Interviewer: The target is an FHA domain-containing protein from Inquilinus sp., possibly just one domain of it: MGDRVQSIVIGRDERCDLIISSYFASRRHAVVEKRRDRFILTDESSNGTFVVPRQSAEIYLKRESLPLIGRGTISLGAAPGGDDAHTIDYAIGPPD

The starting nanobody, numbered sequentially along its chain, is: EVQLVESGGGLVQAGGSLRLSCVASGIDIRYHLMAWYRQPPGNERDWVATIYLYFTLYADSVKGRFTVSRDNAKNTLYLQMNSLEPEDTATYYCWDKKYNIWGQGTLVTVSS

Structure prediction before any mutation:
């Protein structure tokens, strides 16, 4: 009851919460879940997910999870910086 | 009746700014996952930005230029659009995940 997980499904499928029309993205590519006071990104894709936290090195996820902290970018199936890269900027602020 | 109504669109010169509003009625949007989408003329809807609690996400095409926010007292979602370019020309829609409802849209035209 009070432990229901809130999530954001990311992918090419029109039933996703965040629809990204990227050649390299899976239909259901990744999920961001709120667990207590943290947001956890989990890759579920064929091509993986690249995460670049601000002022940090690139992290590659293949069916792995990563807590999102602060700000950064997420790329679905392709490394950021290419012409065909579609990135998502994330930001986490204080609770309301 | 549950309803989302967008407003604030219009004609603006490139480099200009607009703030779009999405007023919700019949529901309280404080804890909802909500998003802005846009549909350029003759194209499909593209995702623009999402807000959920204190977590925000932005498409790469608008990063650094657009800001999504929510005013809980006014039950209103905002999209602040700065440094507008002609490529931002589209009908902008707000969306609520919980009820899977869309507003009717507000047209933004950016002239060069």
């Amino acid at each position: 009851m009070g432990d229901r997980v809130q999530s954001i499904v990311i992918g090419r499928d029109e039933r996703c919460d965040l629809i990204i029309s990227s050649y390299f993205a899976s239909r259901r590519h990744a999920v961001v879940e709120k667990r207590r006071d943290r947001f956890i990104l989990t890759d579920e894709s064929s091509n993986g997910t690249f995460v670049v936290p601000r002022q940090s090195a690139e992290i590659y996820l293949k069916r792995e999870s990563l807590p999102l902290i602060g700000r950064g970018t997420i790329s679905l199936g392709a490394a950021p910086g290419g012409d065909d890269a579609h990135t998502i900027d994330y930001a986490i602020g204080p609770p309301d | 009746e549950v309803q989302l109504v967008e407003s604030g669109g219009g004609l603006v010169q490139a480099g200009g700014s607009l703030r779009l509003s999405c007023v919700a009625s019949g529901i309280d949007i404080r804890y909802h996952l909500m998003a802005w989408y846009r549909q350029p003329p003759g194209n499909e809807r593209d995702w623009v930005a999402t807000i959920y609690l204190y977590f925000t996400l932005y498409a790469d095409s608008v990063k650094g230029r657009f800001t999504v926010s929510r005013d809980n007292a006014k039950n209103t979602l905002y999209l602040q659009m700065n440094s507008l370019e002609p490529e931002d020309t589209a009908t902008y829609y707000c969306w609520d995940k919980k009820y899977n409802i869309w507003g009717q849209g507000t047209l933004v035209t950016v002239s060069s």

Designer: All structures and binding effects here are computed rather than measured, so they may be mistaken.

Interviewer: The first candidate is T50F/Y54F, both in the nanobody's CDR2 loop. How does it fare?

Designer: It is predicted to diminish binding. T50 only grazes the target's L18, whereas F50 rests against L18 and D17. Position 54 keeps its backbone hydrogen bond to the target's G93. Elsewhere, the binder's W95 leaves D17, and its D60 loses a backbone bond to the target's T87. Neither swap can be singled out yet, and the starting design remains our reference.

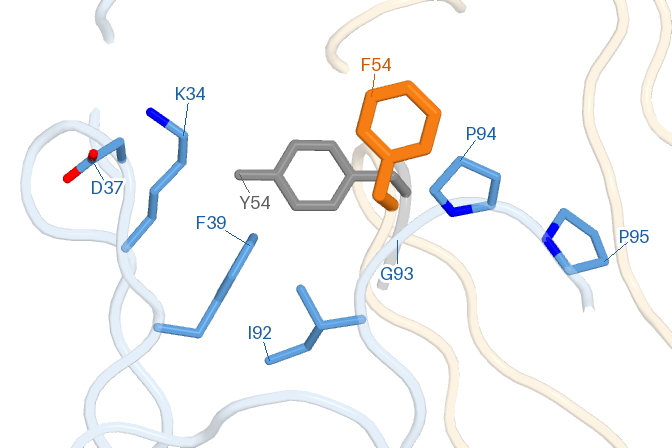
Y54F near the target's K34, F39 and G93, with the old side chain gray, the new one orange and target residues blue. Each close-up shows one of several predicted models, with close polar atoms joined by dashes; the text goes by what most predictions agree on, which may be fewer bonds.

Interviewer: What about T56R, further along CDR2?

Designer: The prediction has it level with the reference, so the threonine stays. Both residues bond to the target's A91 through the backbone, which may explain why such different side chains are tolerated.

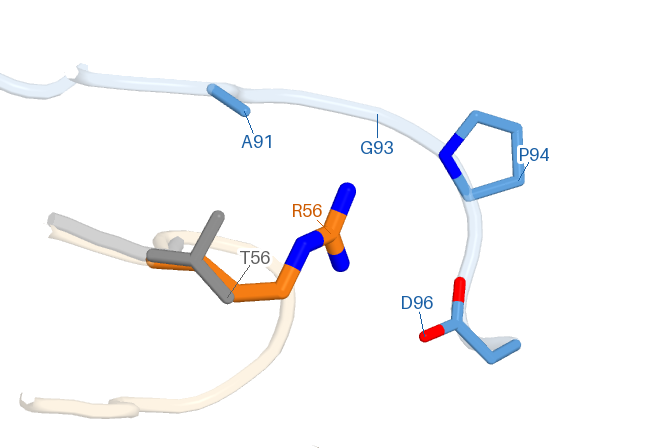
T56R beside the target's A91, G93, P94 and D96.

Interviewer: And Y52S, in the same loop?

Designer: That comes out far behind in the prediction. The tyrosine lies against the target's Q6, K34 and F39, while serine merely brushes P95. The binder's F55 also loses touch with the target's V32 and L68. Serine is probably too small to fill this space and support its neighbours.

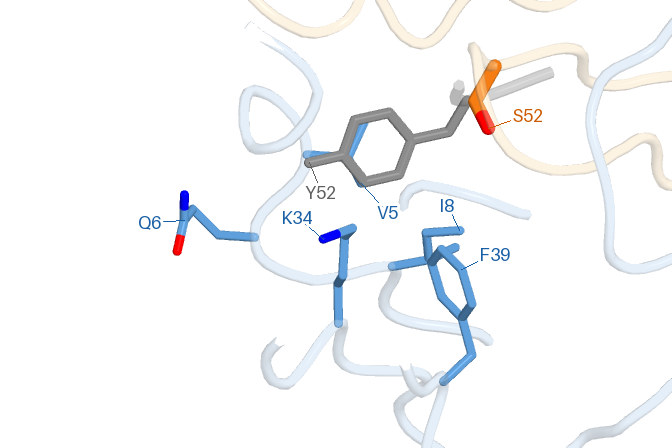
Y52S with the target's Q6, I8, K34 and F39.

Interviewer: Next is a CDR2 pair, F55S/Y58P.

Designer: Together they are predicted to diminish binding severely, and the binder can't be placed reliably. In the reference, F55 sits among the target's I8, V32, F39, L68, Y90 and I92, while Y58 pairs its backbone with the target's D89. Serine can't fill a hydrophobic pocket like that, and proline has no backbone NH to donate. Either could be responsible.

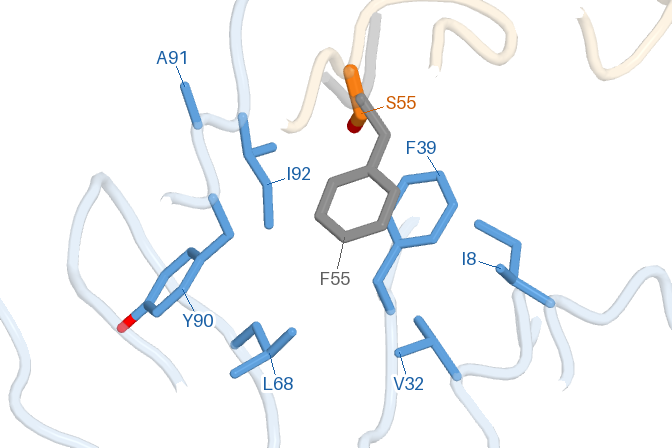
F55S, laid onto the earlier design's pose, among the target's I8, V32, F39, L68, Y90 and I92.

Interviewer: What does Y54L do?

Designer: In the prediction, it comes out behind. Leucine keeps both the backbone bond and the packing with the target's G93, so the contacts offer no clear explanation.

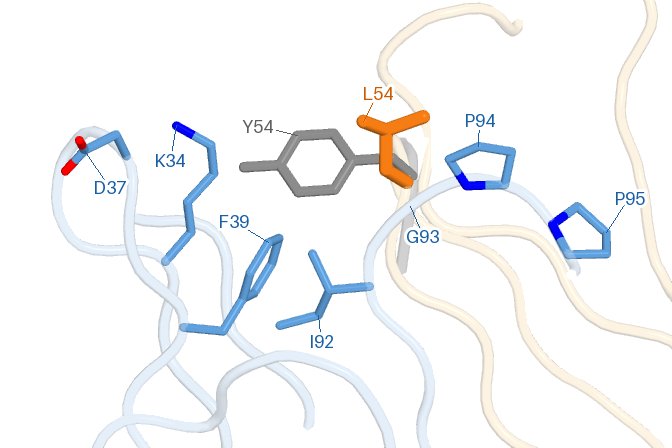
Y54L near the target's F39, I92, G93 and P94.

Interviewer: How about L57F, also in CDR2?

Designer: This swap is predicted to diminish binding. Leucine nestles among the target's I8, L18, I88 and Y90. Phenylalanine keeps only I88, picks up I20, and the whole pose shifts. The binder's L33 comes away from the target's I8, and its W47 from L18 and I20. I infer that the ring fits poorly where leucine sits.

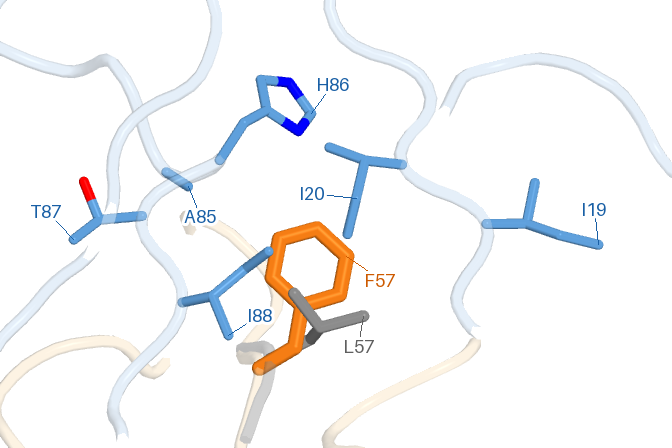
L57F near the target's I20, T87 and I88, with the old binder laid onto the new pose.

Interviewer: What happens with Y54F alone?

Designer: It comes out behind in the prediction, even without T50F. The contacts with the target's G93 are unchanged. Only a hydroxyl is removed, so a polar group may be useful here, though no lost bond accounts for it.

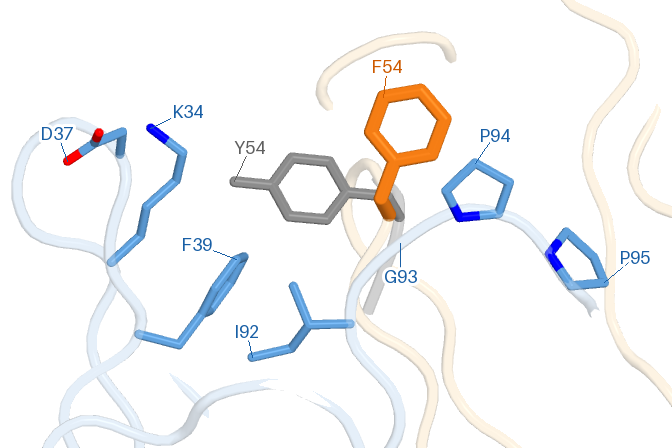
Y54F with the target's K34, D37, F39 and G93.

Interviewer: Back at position 52, what about Y52M?

Designer: Methionine is predicted to boost binding, and this candidate becomes the reference. It keeps the target's Q6 and F39, gives up K34, and reaches S7 and I8. The binder's Y54 now meets K34, and its T56 adds a hydrogen bond to the backbone of the target's A91. A flexible hydrophobic chain seems to fit better than the rigid ring, while offering the bulk that serine lacks.

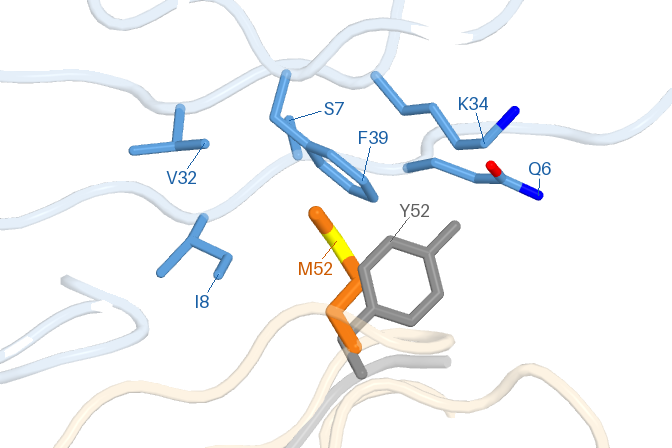
Y52M with the target's Q6, S7, I8, K34 and F39.

Interviewer: With M52 in place, how does Y54L fare?

Designer: It comes out far behind in the prediction. In this reference, Y54 spreads across the target's K34, F39, I92, G93, P94 and P95. Leucine holds on to G93 alone, and the lost coverage plausibly contributes.

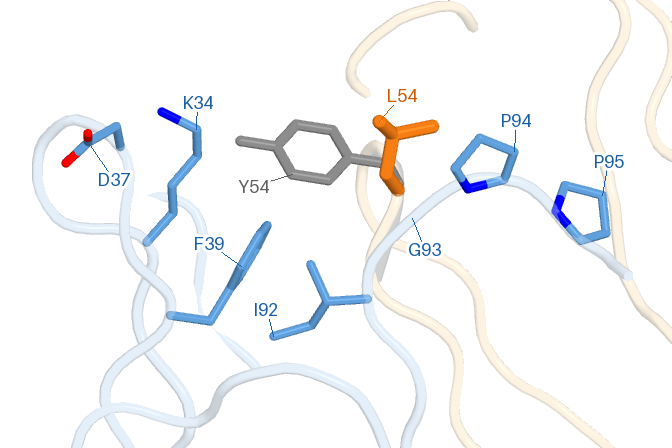
Y54L near the target's K34, F39, I92, G93, P94 and P95.

Interviewer: And Y54A?

Designer: Alanine is predicted to diminish binding sharply. The backbone bond to the target's G93 survives, but all the tyrosine's packing goes. That bond alone apparently isn't enough.

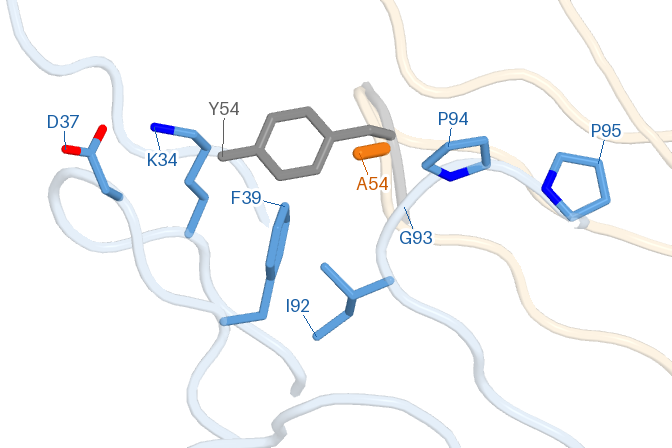
Y54A beside the target's F39, G93, P94 and P95.

Interviewer: What about Y54F on this background?

Designer: The prediction puts it far behind as well. The ring still meets the target's G93, P94 and P95, but no longer K34, F39 or I92. The binder's M52 and W47 also lose the target's S7 and I88, respectively, although its K63 gains a salt bridge to D89. Perhaps the hydroxyl helps seat the ring.

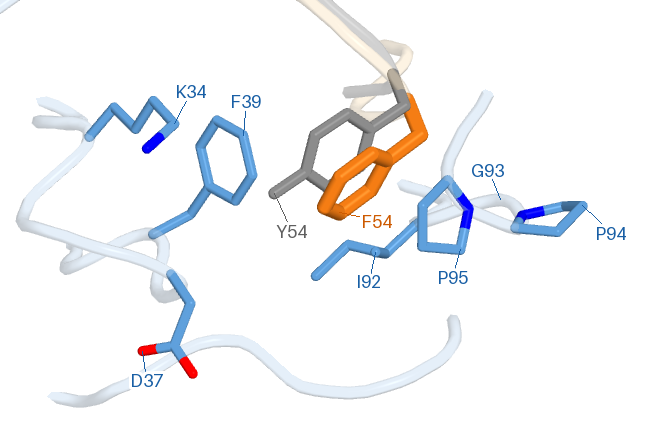
Y54F with the target's K34, F39, I92, P94 and P95.

Interviewer: Moving to CDR3, what does K97R do?

Designer: It is predicted to boost binding greatly, so the reference now carries Y52M/K97R. Arginine keeps lysine's salt bridge to the target's D17 but drops its hydrogen bond to the S7 backbone. The binder's K98 gains a salt bridge to the target's D3, and M52 reaches the target's V5, while L57 loses I8 and L18. Arginine's broad, positively charged tip suits a carboxylate, and may position CDR3 for that second bridge.

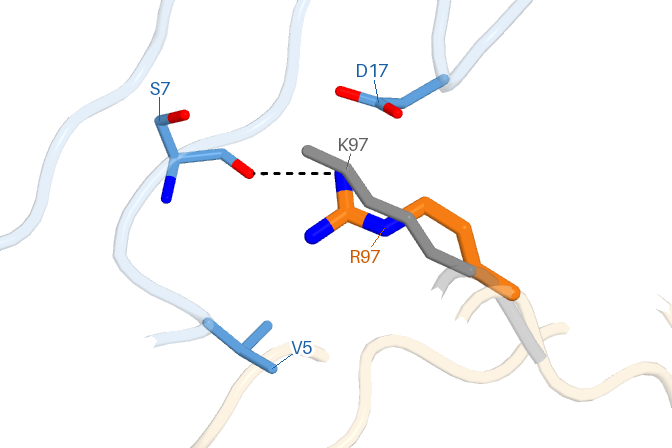
K97R with the target's V5, S7 and D17.

Interviewer: Then R97E reverses the charge.

Designer: That candidate comes out far behind in the prediction, with no dependable pose. Glutamate can't replace arginine's salt bridge to the target's D17, and the two acids would be expected to repel each other.

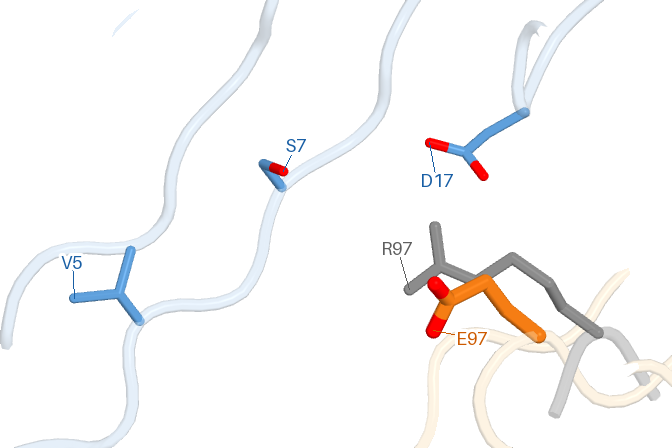
R97E near the target's V5, S7 and D17.

Interviewer: How does L33N fare, in CDR1?

Designer: It is predicted to diminish binding heavily, and again the pose is uncertain. The leucine rests on the target's I8 and D17. A polar amide is probably a poor cover for the hydrophobic I8.

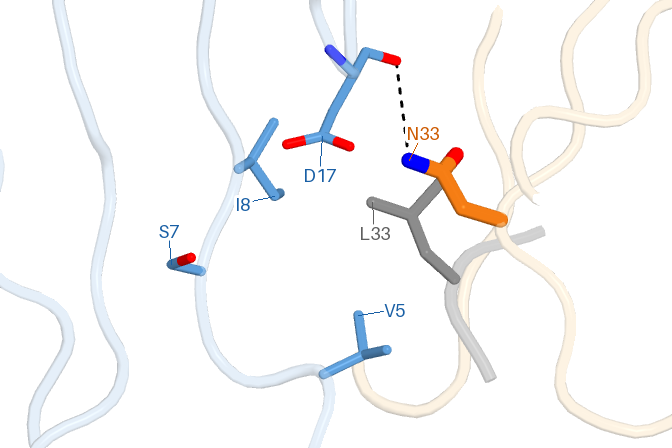
L33N beside the target's V5, S7, I8 and D17.

Interviewer: What about Y54A now that R97 is present?

Designer: It comes out behind in the prediction, though by less than before. Once more, the packing from the target's K34 and F39 across to P95 disappears, leaving the backbone bond to G93. These contacts don't reveal why the penalty is smaller.

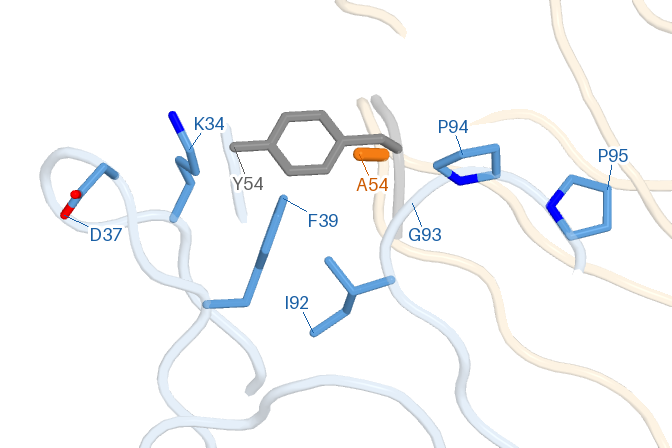
Y54A near the target's K34, F39, G93 and P95.

Interviewer: And the CDR2 pair Y54N/Y58F?

Designer: This one comes out ahead in the prediction and becomes the reference. Asparagine covers less than tyrosine, touching the target's F39, G93 and P94, but it adds a side-chain hydrogen bond to the G93 backbone. F58 keeps the backbone bond to the target's D89. The binder's L57 regains the target's I8, and R97 bonds to the backbone of R15, while T56 loses its extra bond to A91. A polar group at 54 may make up for less packing, but neither swap appears alone, so the credit can't be assigned.

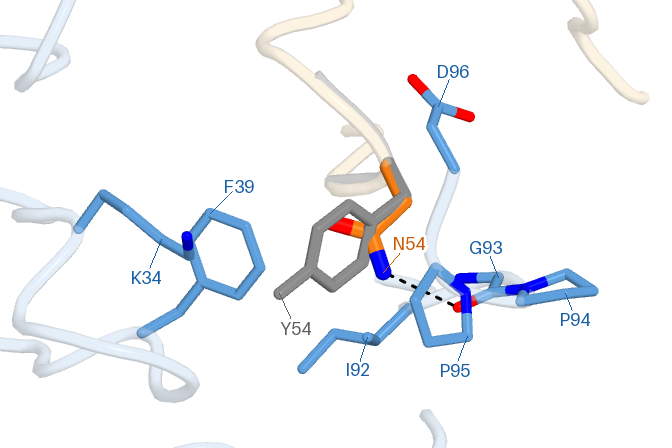
Y54N with the target's F39, G93 and P94.

Interviewer: Which design is best overall?

Designer: The one carrying Y52M/Y54N/Y58F/K97R. It comes out far ahead of the start in the prediction, with a confidently modelled interface.

Its sequence is: EVQLVESGGGLVQAGGSLRLSCVASGIDIRYHLMAWYRQPPGNERDWVATIMLNFTLFADSVKGRFTVSRDNAKNTLYLQMNSLEPEDTATYYCWDRKYNIWGQGTLVTVSS

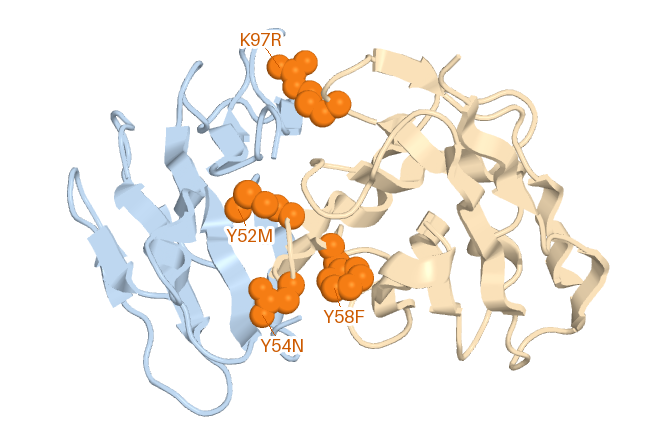
The whole final complex, with the target pale blue, the binder pale orange and side chains that differ from the start as orange spheres.

Interviewer: So what does this target want from a binder?

Designer: The predictions favor a CDR2 that runs alongside the target's strand, with backbone bonds from binder positions 54, 56 and 58 to G93, A91 and D89. Between those, F55 fills the hydrophobic pocket and L57 covers the target's I8, I88 and Y90. The binder's L33 and a flexible methionine at 52 also close over I8.

Position 54 does best with a side chain that both packs and carries a polar group: tyrosine, or asparagine when paired with F58. Position 56 accepts threonine or arginine. In CDR3, the predictions favor positive charge, with arginine at 97 facing the target's D17 and K98 facing D3.

They argue against serine at 52, asparagine at 33, phenylalanine at 57, purely hydrophobic residues at 54 and an acid at 97. Also avoid the F55S/Y58P combination, which removes the pocket-filling ring and probably disrupts the backbone pairing.